The target is an Ig-like V-type domain of the rabbit (Oryctolagus cuniculus) polymeric immunoglobulin receptor, which carries polymeric antibodies across epithelia. The site considered here is formed by strands and loops near the domain's N-terminus, together with segments from later in the chain. The binder is a 118-residue nanobody (VHH).

Target sequence: PSSIFGPGEVNVLEGDSVSITCYYPTTSVTRHSRKFWCREEESGRCVTLASTGYTSQEYSGRGKLTDFPDKGEFVVTVDQLTQNDSGSYKCGVGVNGRGLDFGVNVL

Starting binder sequence: QGQLVESGGGLVQPGGSLRLSCADAGDTSGIFLMAWYRQAPGKERELVARIVVGVITYYADFVKGRFTISRDNAKSTLYLQMNSLKPEDTAMYYCARISLSTGSILYWGQGTRVTVSA

Predicted complex (target, then binder):
Amino acid sequence: PSSIFGPGEVNVLEGDSVSITCYYPTTSVTRHSRKFWCREEESGRCVTLASTGYTSQEYSGRGKLTDFPDKGEFVVTVDQLTQNDSGSYKCGVGVNGRGLDFGVNVL
Amino acid sequence: QGQLVESGGGLVQPGGSLRLSCADAGDTSGIFLMAWYRQAPGKERELVARIVVGVITYYADFVKGRFTISRDNAKSTLYLQMNSLKPEDTAMYYCARISLSTGSILYWGQGTRVTVSA
């Protein structure tokens, strides 16, 4: 069983905003760990769009990741959605592809 | 249509225990986000405990290890084991099913009353 959970699929409309909440166990380790939101490429790489203390150029001005370690959750907010935002994503804790994560399809 | 039915409330003395149950007839998948809330007279509903897919739990600070949330997937029933009860735990207790995709409450139960007094 996965230690990270979120929505498996979210439906969005062009021009709208979305908030995606991902849940993780509340431990002393996870409290301070990096949280991330990345987009899967066909190669299998998951390219970070936002993480703790970081926002990619693609999300500049429209996306962010906010961590709530007291509740064991983090929220990814993305505004100004376009068709190009559709895809396969992961939310997780630690290093992309190497730890606790959960797949999210944005349609 | 989902329907949540709570039971197990009652009158108990301080230091006592109760186990609340919440039957969730609409769940056939085992993929869930559910929670217990409570509401004391004159106060707003407040989150007591939350469980995500049976493995990720959250508890409000005021329960401090006294309460345990769990789910029996075979019975589609959510539980709240309440130990070391205090008078300030007196409230209506509600279970709720929450959308994983939106974070919104999908259904509330009707509630079960817990009274803790000498």

Residues are numbered sequentially along each chain, not by an antibody scheme. All structures and changes in binding described here are computed, and none is measured. Each variant is made from and compared with the reference, the best design so far. The first reference is the starting design, which cannot be placed reliably on the target.

## Variant 1: G103I

Binder Gly103, in CDR3, receives a branched hydrophobic side chain; its original contacts are unknown. With G103I, the predicted association with the target seems to deteriorate. The variant has no dependable placement either, so contacts cannot explain the loss. The change is dropped.

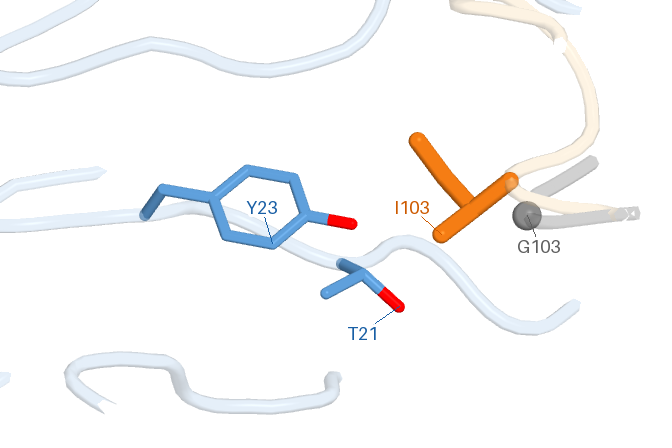
G103I is shown with target Thr21 and Tyr23, with the old residue in gray, the new side chain in orange and target residues in blue. Here and below, any dashes link polar atoms that lie close in one sampled model; some don't hold up in repeat predictions, and the text doesn't count them.

## Variant 2: R50H, V55Y, I56L

In the binder's CDR2, Arg50 becomes histidine, Val55 tyrosine and Ile56 leucine, none having known partners. Following these changes, the target is predicted to be bound worse than by the reference. The binding geometry remains uncertain, and no single change can be blamed. None is retained.

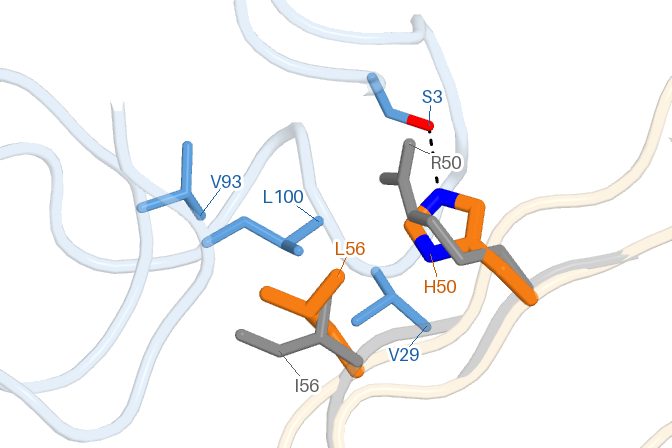
R50H and I56L are shown with target Ser3, Val29, Val93 and Leu100, the old binder laid onto the new pose.

## Variant 3: V55I

Binder Val55, whose contacts are undetermined, grows by one carbon. Once V55I is introduced, the modelled interaction persists essentially unaltered. This conservative change does not by itself settle the binder on the target, and the reference stands.

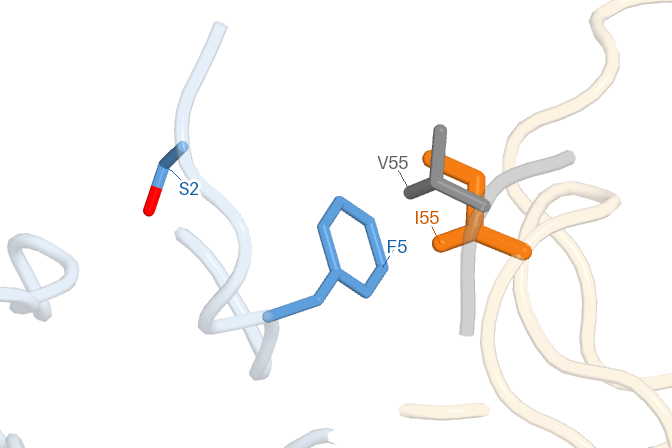
V55I is shown with target Ser2 and Phe5.

## Variant 4: V53L

Binder Val53, a CDR2 residue with no assigned partner, becomes the longer leucine. With V53L, the computed association appears to worsen. No trustworthy contacts emerge to suggest why, and valine stays.

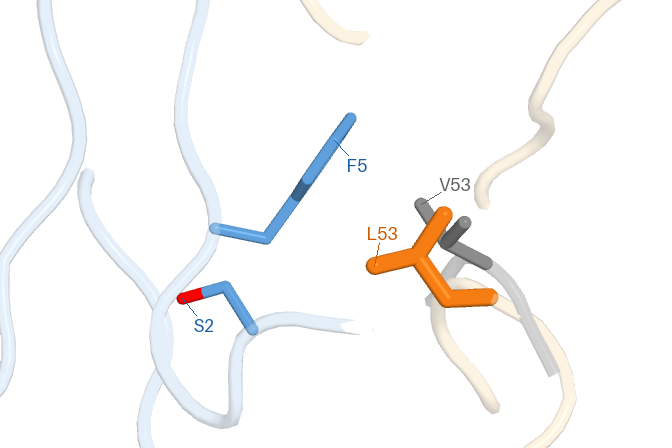
V53L is shown with target Ser2 and Phe5.

## Variant 5: G103N

Binder Gly103, its surroundings unknown, takes the polar amide of asparagine. Following G103N, the target is expected to be bound about as well as by the reference. Asparagine is tolerated better than isoleucine in this background, but the uncertain complex offers no reason. The change is not adopted.

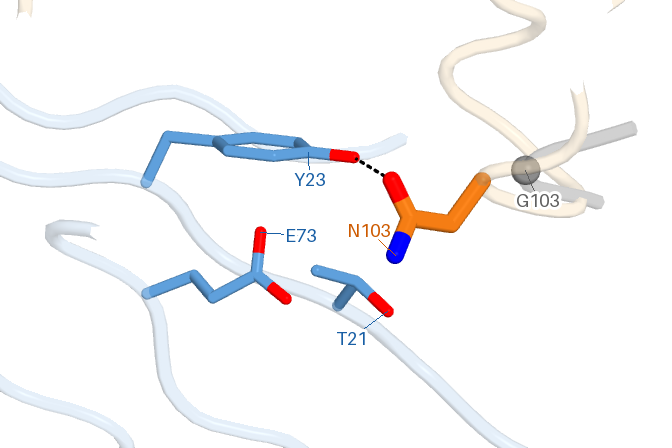
G103N is shown with target Thr21, Tyr23 and Glu73.

## Variant 6: R50W

Binder Arg50, which has no established contacts, trades its flexible, positively charged side chain for a bulky indole. Once R50W is introduced, the predicted interaction weakens. The binder's orientation is still unresolved, so lost charge and added bulk cannot be distinguished as causes. Arginine is kept.

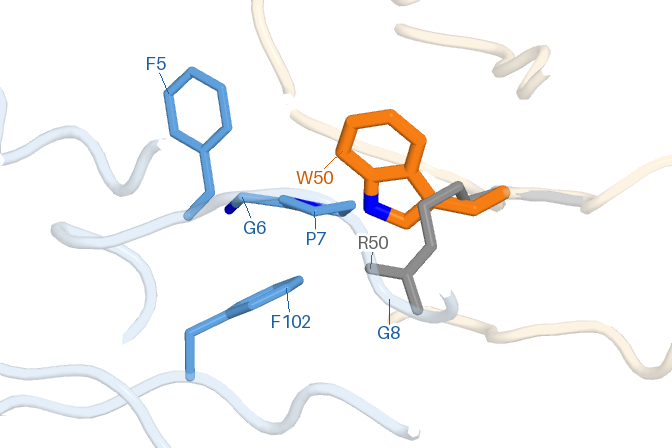
R50W is shown with target Phe5, Gly6, Pro7, Gly8 and Phe102, the old binder laid onto the new pose.

## Variant 7: Y58W

Binder Tyr58, in CDR2 and without known partners, becomes a larger aromatic residue. With Y58W, the modelled association seems to hold. The larger ring system brings no reliable placement, and the reference is unchanged.

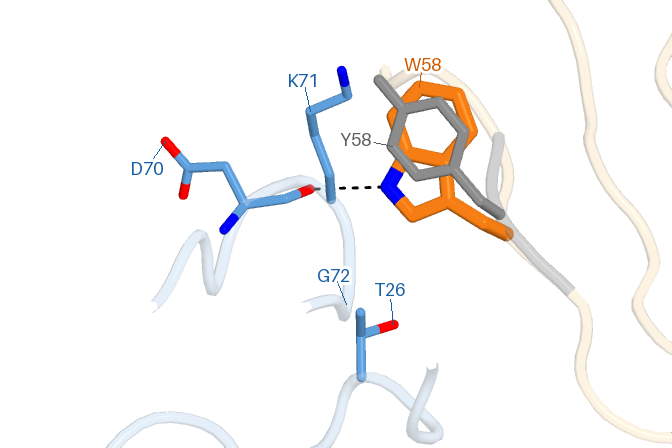
Y58W is shown with target Thr26, Asp70, Lys71 and Gly72.

## Variant 8: Y58Q

The same binder tyrosine becomes the flexible, polar glutamine. Following Y58Q, the target is predicted to be bound less well than by the reference. Set beside the tolerance of tryptophan, this suggests a preference for an aromatic ring, although no dependable contacts confirm it. Tyrosine stays.

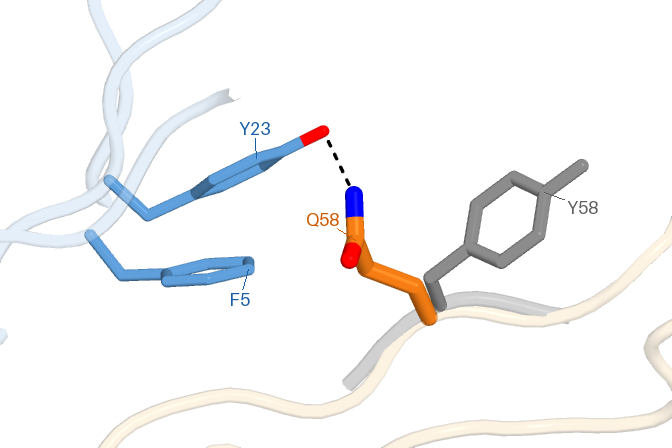
Y58Q is shown with target Phe5 and Tyr23, the old binder laid onto the new pose.

## Variant 9: V52S, I56L, Y58I

Binder Val52 becomes serine, Ile56 leucine and Tyr58 isoleucine, all at CDR2 positions with undetermined contacts. Once these changes are introduced, the computed interaction weakens. Loss of the aromatic ring may contribute, but the changes are not separated and the complex remains ill defined. All are discarded.

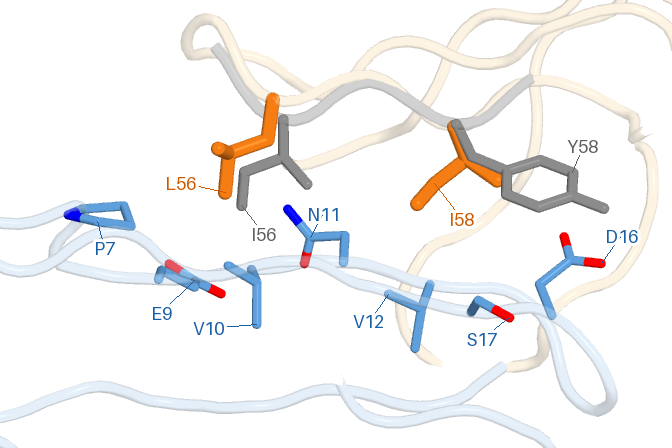
I56L and Y58I are shown with target Pro7, Glu9, Val10, Asn11, Val12, Asp16 and Ser17, the old binder laid onto the new pose.

## Variant 10: S101W

Binder Ser101, a small CDR3 residue with no assigned contacts, becomes tryptophan. With S101W, the predicted association seems to deteriorate. The bulk may be hard to accommodate, though the geometry is too uncertain to show this. Serine is kept.

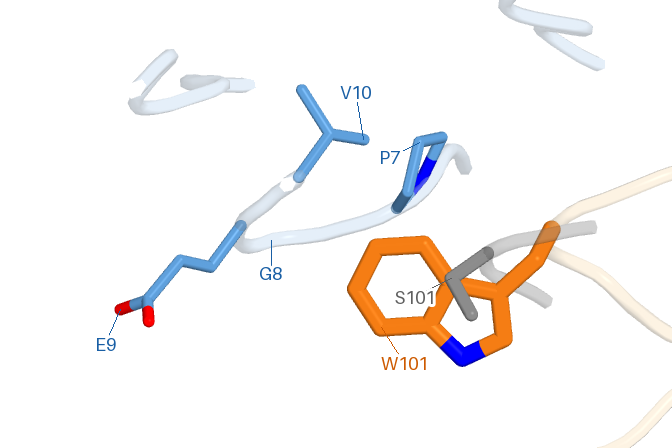
S101W is shown with target Pro7, Gly8, Glu9 and Val10.

## Variant 11: G54D, V55I, I56L

Binder Gly54 becomes aspartate, Val55 isoleucine and Ile56 leucine, at adjacent CDR2 positions without known partners. Following these changes, the target is predicted to be bound far better than by the reference, and this variant takes its place.

The binder now adopts a defined position. Its Ile55 rests against target Phe5, its Leu56 lies against target Phe5, Tyr23, Tyr24 and Pro25, and its Asp54 makes no persistent target contact. Aliphatic side chains plausibly suit this patch of aromatic and proline rings by shielding it from water, while replacing glycine may restrict the loop's shape. Credit belongs to the combination: V55I alone is neutral, I56L also occurs in two losing variants, and G54D is not tested alone.

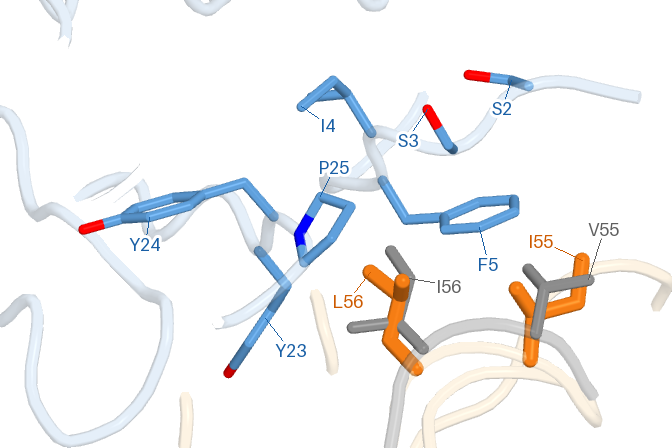
I56L and V55I are shown with target Ser2, Ser3, Ile4, Phe5, Tyr23, Tyr24 and Pro25.

## Variant 12: V53A

Binder Val53, which lies against target Phe5, is trimmed to alanine. Once V53A is introduced, the modelled interaction strengthens. Ala53 still contacts the same ring, so a methyl group may suffice while leaving neighboring residues more room to fit around it. That reading agrees with the loss seen for the larger leucine in the starting background. This variant becomes the reference.

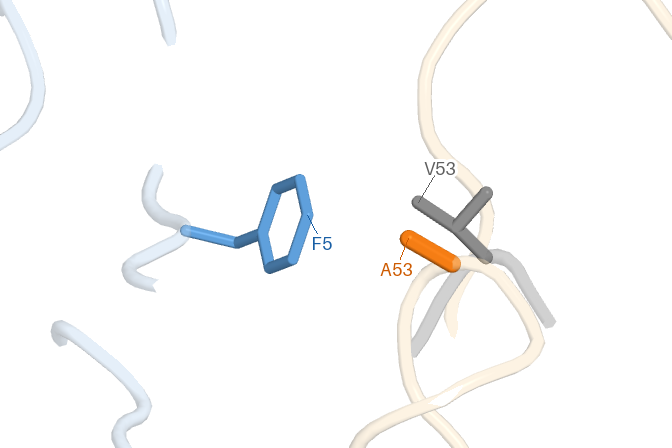
V53A is shown with target Phe5.

## Variant 13: T57Y

Binder Thr57, in CDR2, only grazes target Thr26 and is replaced by tyrosine. With T57Y, the computed association appears to worsen. The tyrosine makes the same marginal contact, while elsewhere binder Leu33 gains contact with target Tyr23, and binder Leu100 with target Gly6. These additions do not explain the loss. Threonine is retained.

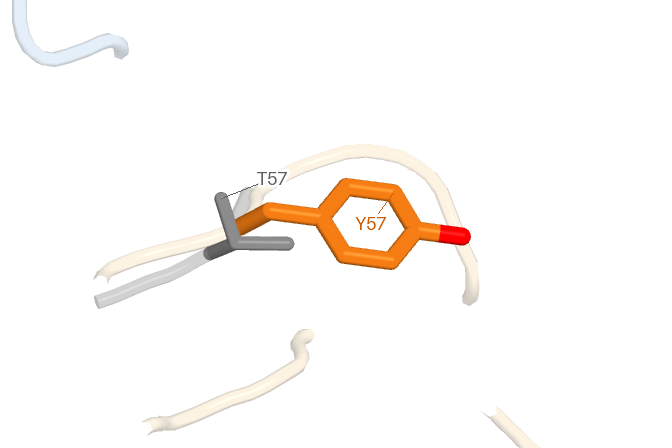
T57Y is shown, with no target residue close enough to be drawn.

## Variant 14: L56I

Binder Leu56, which contacts target Phe5, Tyr23, Tyr24 and Pro25, reverts to isoleucine. Following L56I, the target is expected to be bound worse than by the reference. Isoleucine reaches the same residues, so the difference probably lies in shape: leucine branches farther from the backbone and may fit these rings more closely. The reversion isolates a contribution from leucine in this background, and it stays.

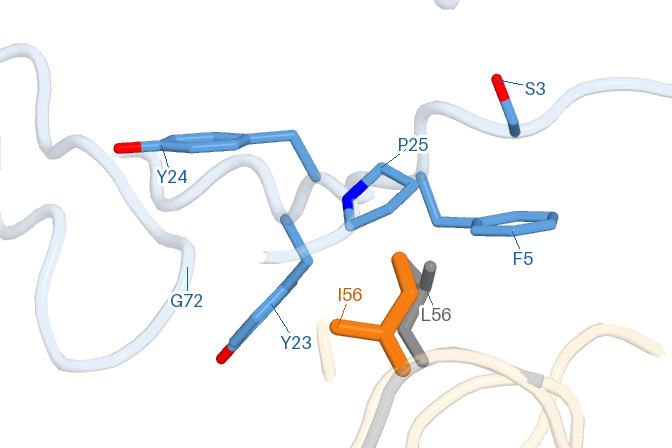
L56I is shown with target Ser3, Phe5, Tyr23, Tyr24, Pro25 and Gly72.

## Variant 15: Y58N

Binder Tyr58, which leans on target Asp70 and Lys71, becomes asparagine. Once Y58N is introduced, the predicted interaction weakens. Asn58 forms a hydrogen bond to the backbone of target Asp70 and still touches Lys71. That bond apparently cannot replace a broad ring against this loop, consistent with the earlier tolerance of tryptophan and the loss with glutamine. The change is dropped.

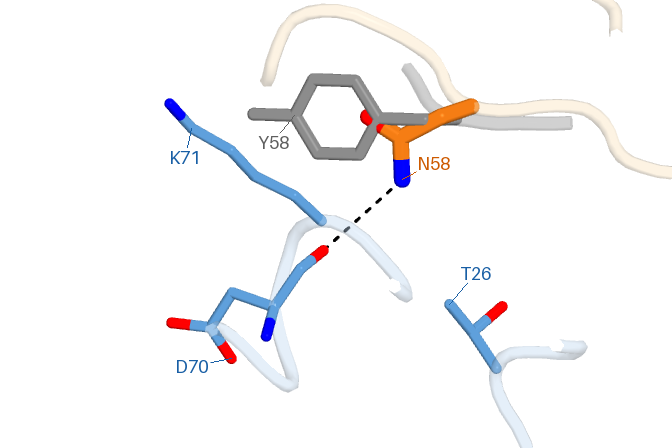
Y58N is shown with target Thr26, Asp70 and Lys71.

## Variant 16: G103I

Binder Gly103, which has no lasting target contact in the reference, becomes isoleucine. With G103I, the modelled association seems to improve. Ile103 reaches target Thr21, probably extending the buried surface along the strand that also carries Tyr23. The same change is unfavorable in the starting design, which suggests that it helps only once CDR2 positions the binder. This variant becomes the reference.

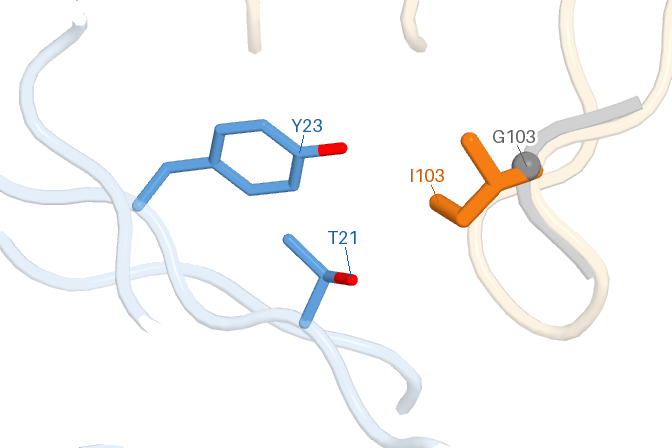
G103I is shown with target Thr21 and Tyr23.

## Variant 17: F32Y

Binder Phe32, a CDR1 residue without consistent target contact, gains a hydroxyl group. Following F32Y, the target is predicted to be bound about as well as by the reference. Tyr32 likewise finds no regular partner, which probably accounts for the neutral result. Phenylalanine is kept.

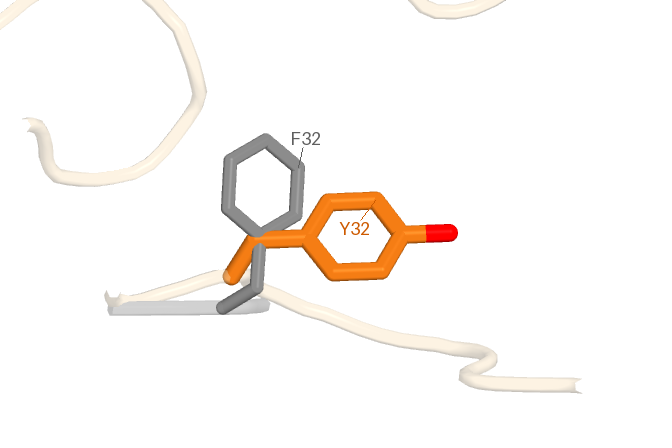
F32Y is shown, with no target residue close enough to be drawn.

## Variant 18: S101W

Binder Ser101, which lightly brushes target Pro7, Glu9, Val10 and Ser19, becomes tryptophan. Once S101W is introduced, the computed interaction weakens sharply. Trp101 lies against target Val10 and Val18, and binder Leu33 gains contact with target Tyr23. The new contacts do not account for the loss, but the indole may disturb how CDR3 sits against the target. Tryptophan is unfavorable here in both backgrounds, and serine stays.

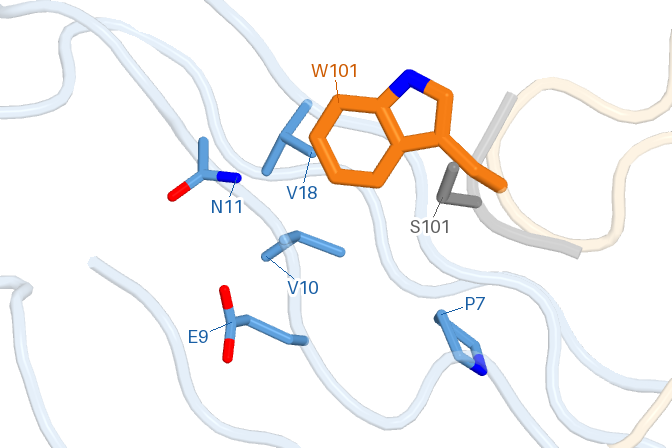
S101W is shown with target Pro7, Glu9, Val10, Asn11 and Val18.

## Resulting design and target preferences

The best design is variant 16, which carries V53A, G54D, V55I, I56L and G103I. It is predicted to bind far better than the starting design, and its interface is modelled with confidence.

Final binder sequence: QGQLVESGGGLVQPGGSLRLSCADAGDTSGIFLMAWYRQAPGKERELVARIVADILTYYADFVKGRFTISRDNAKSTLYLQMNSLKPEDTAMYYCARISLSTISILYWGQGTRVTVSA

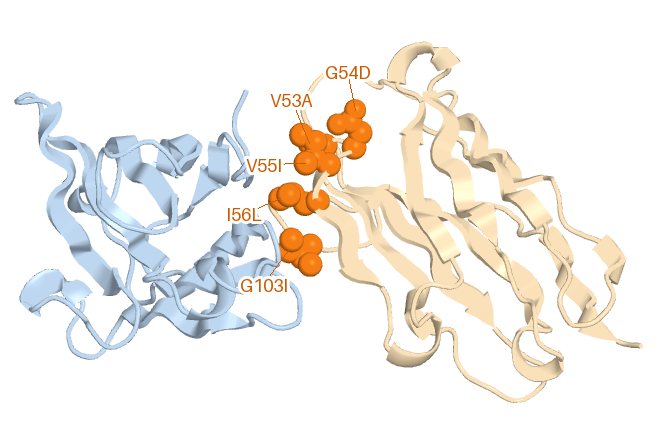
The whole final complex is shown with the target in pale blue, the binder in pale orange and the side chains that differ from the start as orange spheres.

The predictions favor a closely fitted hydrophobic surface around target Phe5 and Tyr23, supplied mainly by CDR2. At its center they prefer leucine to isoleucine at binder position 56 and a small alanine at 53. Binder Val52 meets both target rings and Ile55 meets Phe5, although neither these residues nor binder Asp54 has an individually demonstrated benefit.

Around this core, the predictions favor an aromatic residue at binder position 58, against target Asp70 and Lys71. They also favor keeping binder Arg50, which lies against target Tyr23 and hydrogen-bonds to the backbone of Lys71. Once CDR2 is seated, isoleucine at binder position 103 adds a contact with target Thr21. Binder Ile31, against target Phe5 and Phe102, and binder Leu100, against target Pro7 and Tyr23, complete the modelled interface, but no alternatives to them are tested.

The predictions disfavor tryptophan at binder position 101 most strongly, and also tryptophan at 50, leucine at 53, tyrosine at 57 and polar amides at 58. Overall, they appear to reward side chains whose size and shape suit the site more than additional contacts as such.